Q: How does a small helical binder hold on to a surface where charged side chains border hydrophobic patches and exposed backbone? That is the problem at this site on a 13E12 repeat family protein from Mycobacteriaceae.

The target is: MTSAMVTRDDVFSVLAELAAAQEKLAALPVDGLSAREVLDVLEVRQQLVWADAAVDHKLVARLGELGPEALGGDKVAKVLSHRLRISAEEARQRVADAEVLGPRRALTGEVLEPVMPHVAAAVAEGRVGPDM

The starting minibinder, 64 residues long, is: SEEEELKKEIKVLIDMLMSILEKIKKALEESPEKGAEELKKNQAIIKSYARILYAALRYLAELQ

In silico complex, binder last:
């Protein structure tokens, strides 16, 4: 309870910080930025988009771990499509991405590295993205 | 080395894609309709693998 509750609180606390930072950034005027500065901002934002995909891989993989019973008998892609209001195609792509780049589990319950651990690490660091 | 490990990972994903393409080819041998259905079933996965392969190849090129 305490360990699981602390981890849960940490995740939602960080999400709140991220949402607040995004709102601040969105409200900032950009009129004073040079072309070079605008491109610098776009570059950093692109790196954050890629790093965010790594979080997505982990979350989607967790749904796969929990299995259909936790999902009302539905497959992960169907639940994602309905709950997130994304296309069935996008949902299936995110599931496939997570199967390659997300953490895995052995039958023993042991956490395994992704199928492509060096690519997954590069994505998490914002150095590459699976689709542009 | 990281370059060598990345090449191995890319090869694994290529093998996974080839496995899917082989299933489509086998389905086509049964009928054009079966081939089309198998392709449609796997379109999202194929697109995902292609995107990851591209990203991994770009990363490998940066290590050069």
């Amino acid at each position: 309870m305490t360990s699981a509750m602390v981890t849960r609180d940490d995740v939602f606390s960080v999400l709140a910080e991220l949402a607040a930072a995004q709102e601040k950034l969105a409200a900032l005027p950009v009129d004073g930025l040079s072309a070079r500065e605008v491109l610098d901002v776009l570059e950093v934002r692109q790196q954050l988009v890629w790093a965010d995909a790594a979080v997505d891989h982990k979350l989607v993989a967790r749904l796969g771990e929990l299995g259909p019973e936790a999902l009302g008998g539905d497959k992960v892609a169907k639940v994602l499509s309905h709950r997130l209001r994304i296309s069935a195609e996008e949902a299936r792509q995110r599931v496939a991405d997570a199967e390659v780049l997300g953490p895995r589990r052995a039958l023993t319950g042991e956490v395994l590295e992704p199928v492509m651990p060096h690519v997954a690490a590069a994505v998490a660091e914002g150095r590459v993205g699976p689709d542009m | 080395s990281e370059e060598e490990e990345l090449k191995k990972e890319i090869k694994v994903l290529i093998d996974m894609l080839m496995s899917i393409l082989e299933k489509i080819k086998k389905a086509l041998e049964e009928s054009p309709e079966k081939g089309a259905e198998e392709l449609k079933k796997n379109q999202a996965i194929i697109k995902s693998y292609a995107r990851i392969l591209y990203a991994a190849l770009r990363y490998l090129a940066e290590l050069q």

A: It has to cover the nonpolar patches while finding partners for the polar groups it buries. Binder helix 1 lies against target M116, P117 and H118, and helix 2 runs along the target helix bearing Q93, D97 and V100 toward the loop around R127. Every structure and binding outcome here is computed, with nothing measured.

Q: Each candidate is built on the best design so far, the reference. Binder E62 has no steady target contact. Does E62Q strengthen binding?

A: No, predicted binding about matches the reference, so the mutation is not kept. Q62 only grazes target R127.

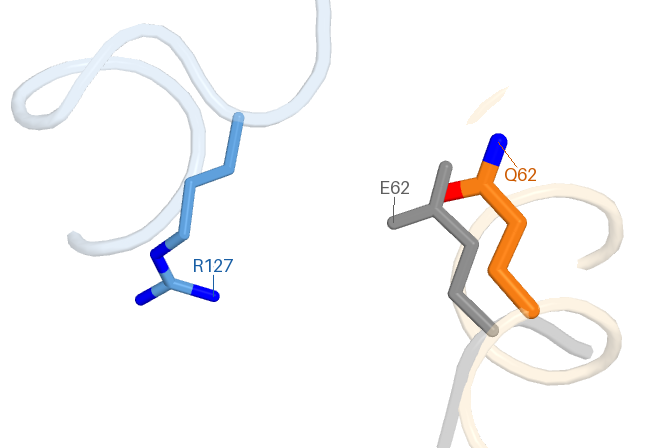
E62Q beside target R127, with the old side chain gray, the new one orange and the target blue. In every panel, a dashed line is a polar contact in that particular model; the description keeps to bonds found in a majority of the models.

Q: Binder E9 rests against target M116, P117 and H118, and hydrogen-bonds to the H118 side chain and the backbone of H118 and V119. A44 touches target R92 and Q93, and A55 skims the V128 to P130 loop. How does E9D+A44G+A55V bind?

A: More weakly than the reference, by prediction. No reliable bound arrangement emerges, so there are no new contacts to show which mutation is responsible.

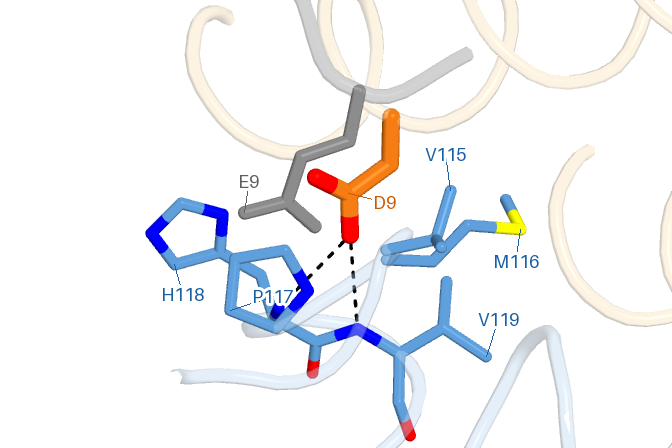
E9D with target M116, P117, H118 and V119.

Q: E9N+I10F+K47M changes that glutamate too, along with I10, which brushes target M116, and K47, which touches target Q93 and forms a salt bridge with E89. Should I worry about binding?

A: Yes, it is predicted to worsen, and again the binder has no convincing placement. Both weakened candidates replace E9, which makes its loss a suspect.

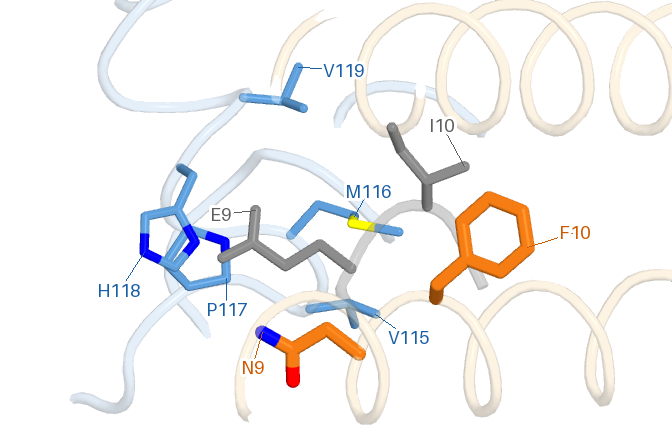
E9N and I10F facing target V115 through V119.

Q: Does A44G alone, removing the methyl group beside target R92 and Q93, give stronger binding?

A: No, computed binding is about the same, and the reference stands. G44 has only faint contact with target E89 and Q93. Elsewhere, binder S48 meets target Q93, R51 meets target P130, and L6 leaves target H118. The methyl seems dispensable.

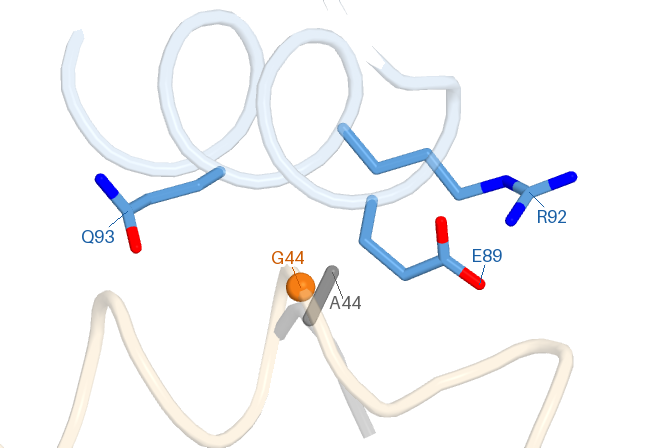
A44G near target E89, R92 and Q93.

Q: Binder L6 leans on target H118, and I52 on V100 and L101. R51 hydrogen-bonds to target Q93 and pairs with the charges of D97 and D131. Describe how L6T+R51H+I52A binds.

A: It is predicted to bind more weakly, with no dependable complex. Shrinking I52 may leave a hydrophobic patch uncovered, though the other mutations could contribute.

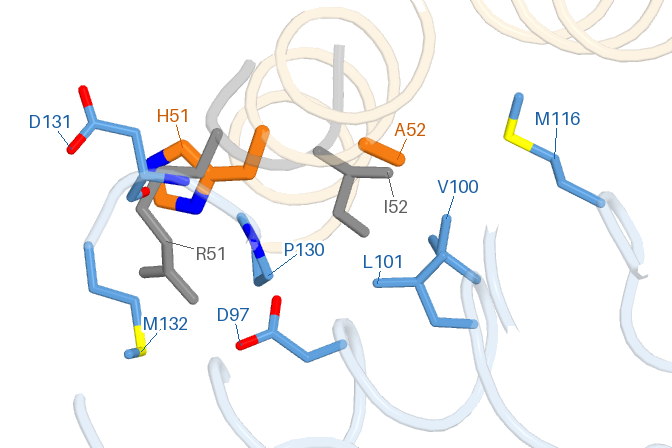
R51H and I52A with target D97, V100, L101 and D131.

Q: E9Q keeps the length of the side chain that bonds to target H118 and V119. Might it still wreck binding?

A: Yes, binding is expected to worsen, and the binder's position becomes uncertain. Since glutamine is nearly the same size, the carboxylate probably matters: it accepts hydrogen bonds on both oxygens, which suits backbone NH groups near the start of a helix. Aspartate may simply be too short.

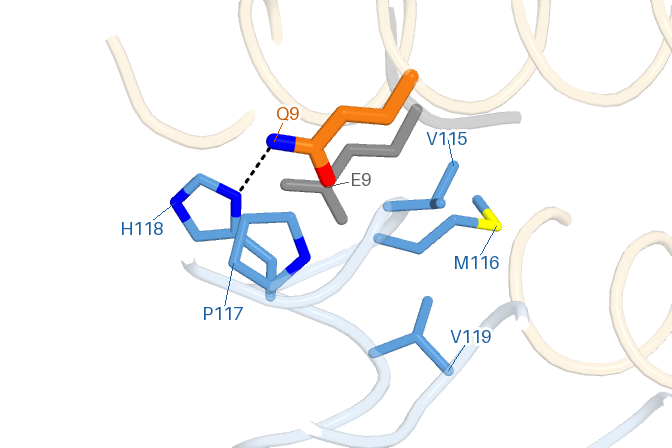
E9Q beside target M116, P117, H118 and V119.

Q: Does L6V, shortening the leucine against target H118, tighten binding?

A: Yes, stronger binding is predicted, and this becomes the reference. V6 lightly touches target H118 and V119, while binder A56 now settles against V119. The smaller side chain may let the helices seat better.

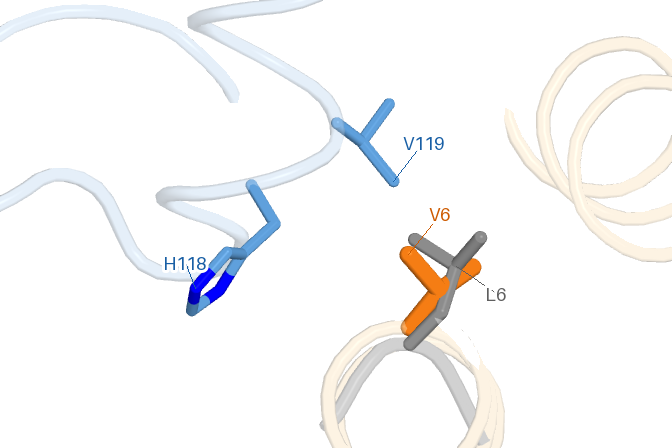
L6V with target H118 and V119.

Q: V6T+R51K+A56V+E62I alters both of those binder residues, plus R51, bonded to target Q93 and D97, and E62, now grazing target R127. How does it compare?

A: Modelled binding is weaker. T6 and V56 keep similar contacts, I62 has no steady partner, and binder K47 leaves target Q93. K51 still bonds to Q93 but lacks the D97 salt bridge. No single cause can be separated out.

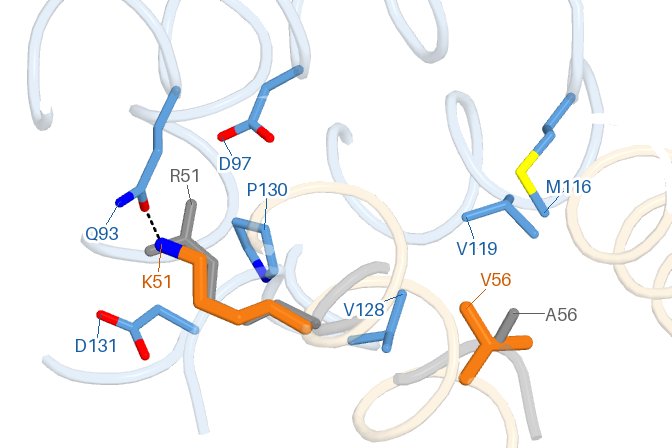
R51K and A56V with target Q93, D97 and V119.

Q: Binder E5 lies against target H118, K47 against Q93, and R51 bonds to Q93 and D97. Is E5Y+K47Y+R51H cause for concern?

A: No, it seems to leave predicted binding alone, and the reference stays. The tyrosines keep the old partners, and H51 hydrogen-bonds to target D97 and touches P130. Binder E2, V6 and S48 gain contact with target H118, V119 and A96, respectively. Arginine at 51 appears replaceable.

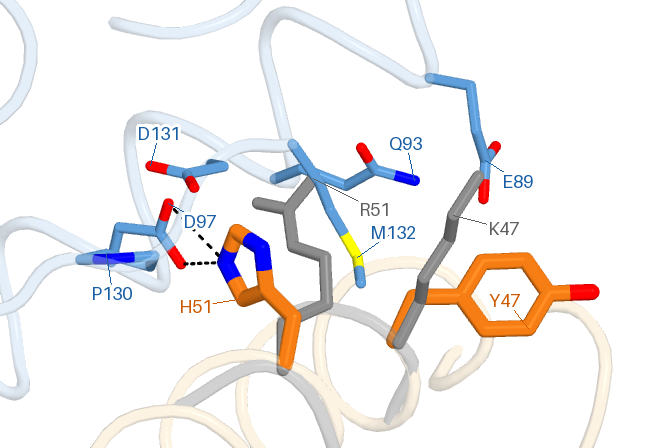
R51H and K47Y among target E89, Q93, D97 and P130.

Q: Binder I45 sits against target A96. Does I45T improve binding?

A: No, it roughly matches the reference in the predictions and is set aside. T45 still reaches A96, so a smaller branched side chain apparently suffices.

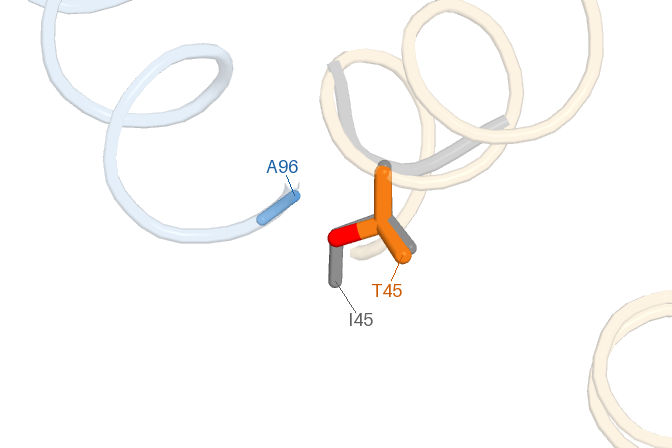
I45T beside target A96.

Q: Binder E5 touches target H118, and M16 skims V100 and V115. Y59 lies across target A122, R127 and V128, hydrogen-bonding to R127. How does E5S+M16W+Y59L bind?

A: About as the reference does, by prediction, so it is not adopted. S5 stays on target H118, W16 meets V115, and L59 contacts V119, A122 and V128. Binder V6 also closes on V119. Added nonpolar contact may offset the lost hydrogen bond.

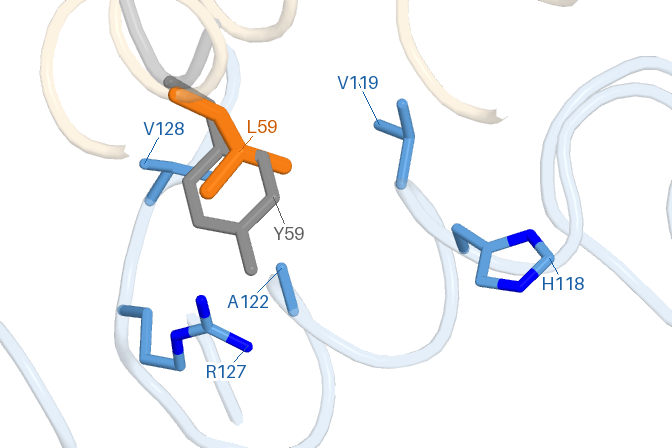
Y59L with target V119, A122, R127 and V128.

Q: E5K+I45M+R58L replaces the residues on target H118 and A96, plus R58, which has no steady partner. Should I expect trouble?

A: Yes, computed binding worsens. K5 keeps target H118, M45 only brushes A96 and E99, and L58 stays unengaged, while binder S48 gains contact with A96. These contacts do not clearly explain the decline.

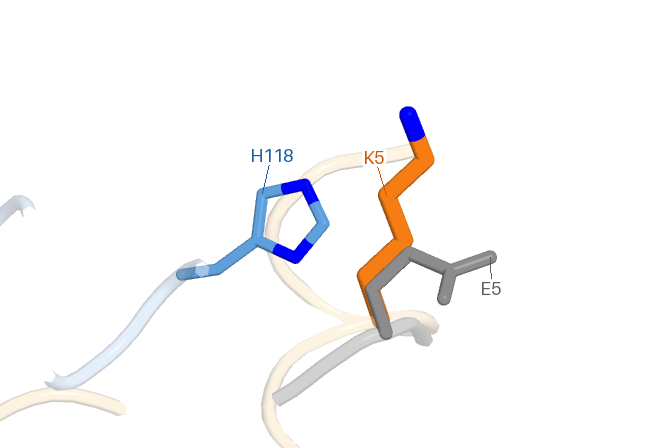
E5K beside target H118.

Q: Binder S48 hydrogen-bonds to the side chain and backbone of target D97, and Y49 covers target V100. R58 is free, and Y59 holds target A122, R127 and V128. Does S48N+Y49L+R58K+Y59R strengthen binding?

A: No, predicted binding weakens greatly, with no trustworthy bound structure. Asparagine may not fit where serine does, and R59 could repel target R127, but neither is tried alone.

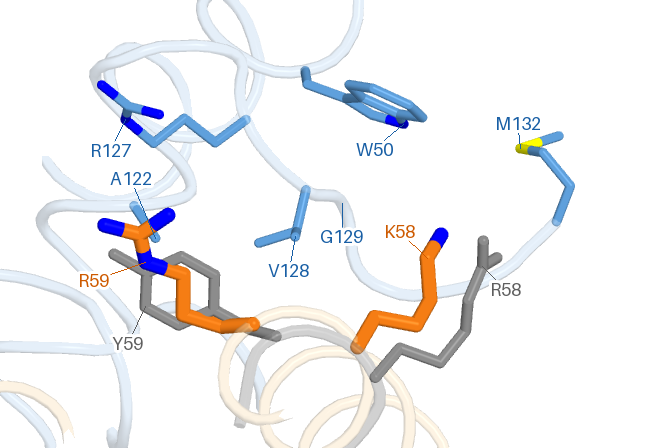
Y59R and R58K near target A122, R127, V128 and G129.

Q: Binder V12 grazes target V115, I14 has no steady contact, A55 touches target G129, and E62 brushes target R127. Describe the binding of V12I+I14L+A55M+E62Q.

A: It is predicted to bind more tightly and becomes the reference. M55 spreads over target V123, V128, G129 and P130, while contacts at the other mutated positions hold steady. Binder V6 gains target V119, R51 gains P130, and R58 hydrogen-bonds to the G129 backbone. Flexible, nonpolar methionine filling space along the loop is a plausible reason, though it is not isolated.

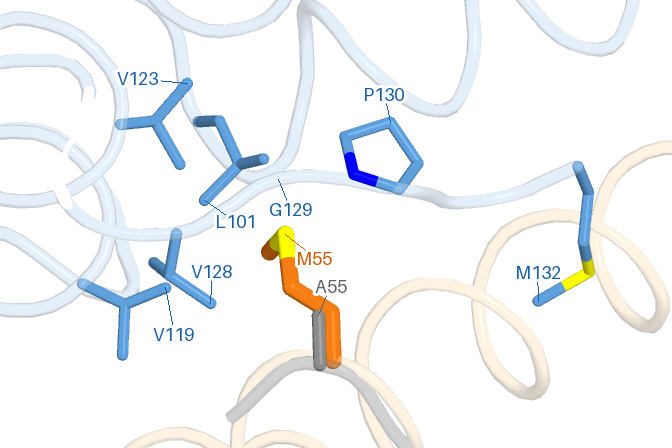
A55M with target V123, V128, G129 and P130.

Q: Binder R51 now bonds to target Q93 and D97 and touches P130 and M132. R58 bonds to target G129 and forms a salt bridge with D131. L28 has no steady target contact. I'm worried L28G+R51N+R58V might wreck binding. Should I be?

A: No, it is predicted to enhance binding greatly, and it becomes the reference. Yet N51 only skims target Q93, V58 only skims V128, G28 has no partner, and binder K47 loses a salt bridge with target E89. The contacts do not explain the gain. Perhaps ordering and desolvating the arginines costs more than their bonds repay.

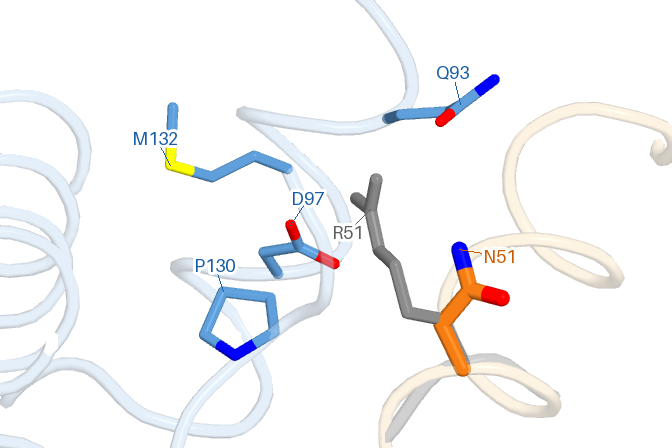
R51N with target Q93, D97, P130 and M132.

Q: Binder I52 nestles among target V100, L101 and M116. Does I52F bring stronger binding?

A: No, modelled binding weakens. F52 keeps target V100 and L101 but trades M116 for D97. Despite some new contacts elsewhere, binder S48 loses its bond to the D97 backbone and A56 leaves target V119. The ring may be bulky enough to shift the helix.

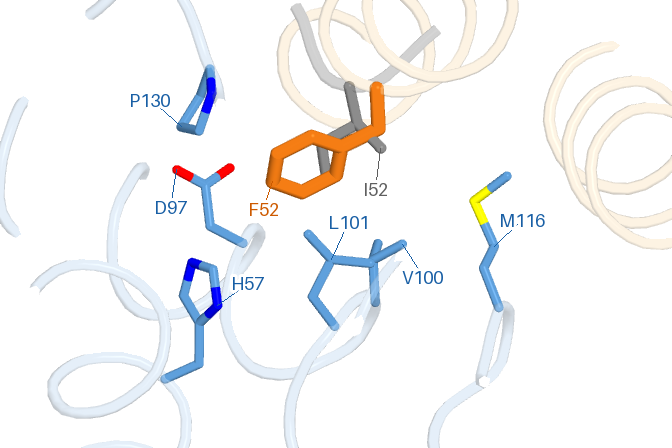
I52F among target D97, V100, L101 and M116.

Q: Binder K47 rests on target Q93. How does K47R compare?

A: It is expected to bind much as the reference does, so K47 stays. R47 keeps Q93 and adds a salt bridge with target E89, perhaps too exposed to water to be worth much.

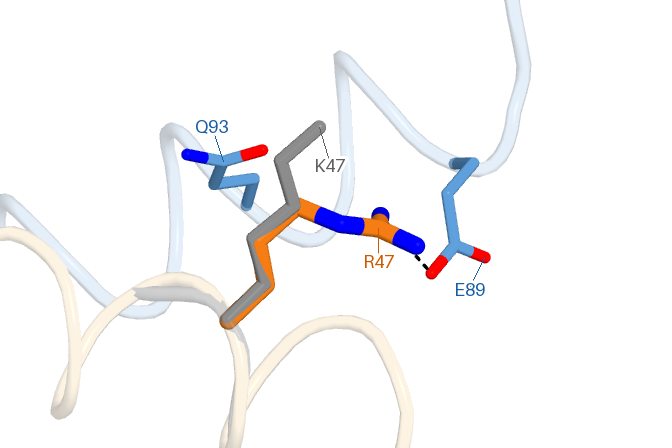
K47R with target E89 and Q93.

Q: Binder I52 covers target V100, L101 and M116, M55 covers V123 and the V128 to P130 loop, and Q62 grazes target R127. Is I52Q+M55S+Q62F a risk?

A: Yes, predicted binding is far worse. Q52 hydrogen-bonds to target D97 and touches L101, S55 bonds to the target G129 backbone, and F62 finds no steady partner. The new hydrogen bonds probably cannot repay the lost hydrophobic burial.

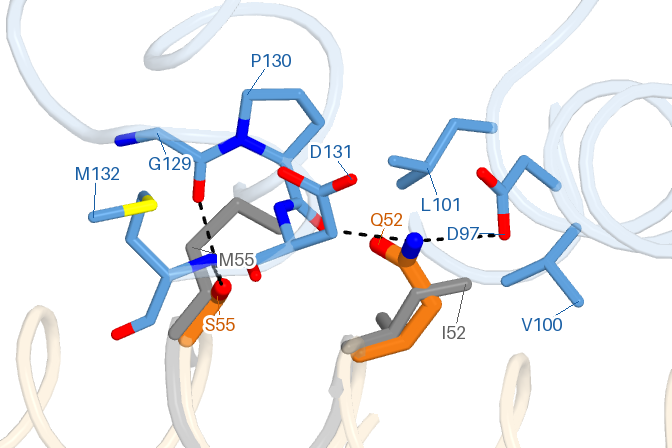
M55S and I52Q with target D97, V100, L101 and G129.

Q: Binder E2 forms a salt bridge with target R127, N51 brushes target Q93, and A56 sits on target V119. Does E2M+N51P+A56G strengthen binding?

A: No, computed binding weakens sharply. M2 moves to target H118, P51 loses contact, and G56 scarcely reaches V119. Binder Y59 lets go of target R127, although Q62 bonds to that residue's backbone and K47 pairs with target E89. Proline and glycine may destabilize helix 2, and losing the E2 salt bridge could add to the cost.

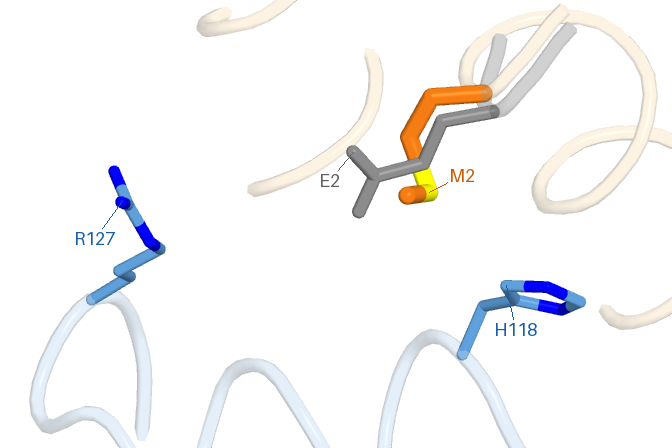
E2M near target H118 and R127.

Q: Which design is best overall?

A: The one carrying L6V+V12I+I14L+L28G+R51N+A55M+R58V+E62Q. It is predicted to bind far better than the start, with a confidently modelled interface.

Its sequence is: SEEEEVKKEIKILLDMLMSILEKIKKAGEESPEKGAEELKKNQAIIKSYANILYMALVYLAQLQ

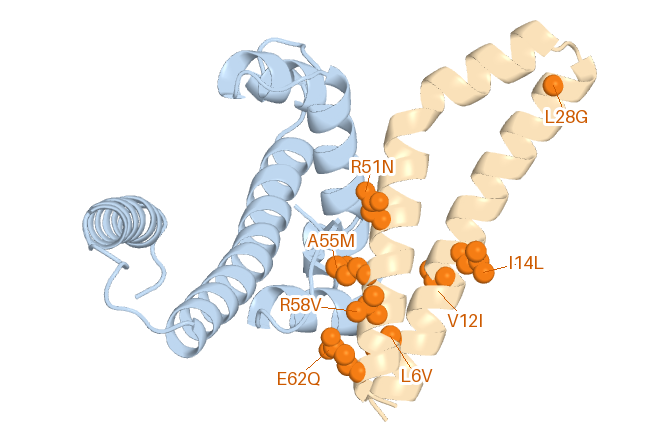
The final complex, with the target pale blue, the binder pale orange and side chains that differ from the start as orange spheres.

Q: What does this target want from a binder?

A: On helix 1, the predictions favor glutamate at 9, bonding to target H118 and V119, and valine over leucine at 6. They favor nonpolar cover for target V100, L101 and M116, supplied by binder I52 with L13 and Y49. The best design also has S48 bonded to target D97, M55 along the target loop, A56 on target V119, and Y59 and E2 at target R127, though the evidence for these comes from combined mutations.

Binder positions 44, 45 and 47 look tolerant, and salt bridges from 47, 51 and 58 appear unnecessary. The predictions argue against replacing E9 or putting phenylalanine at 52 and, less directly, against polar residues at 52 and 55 or helix breakers in the middle of helix 2's binding face.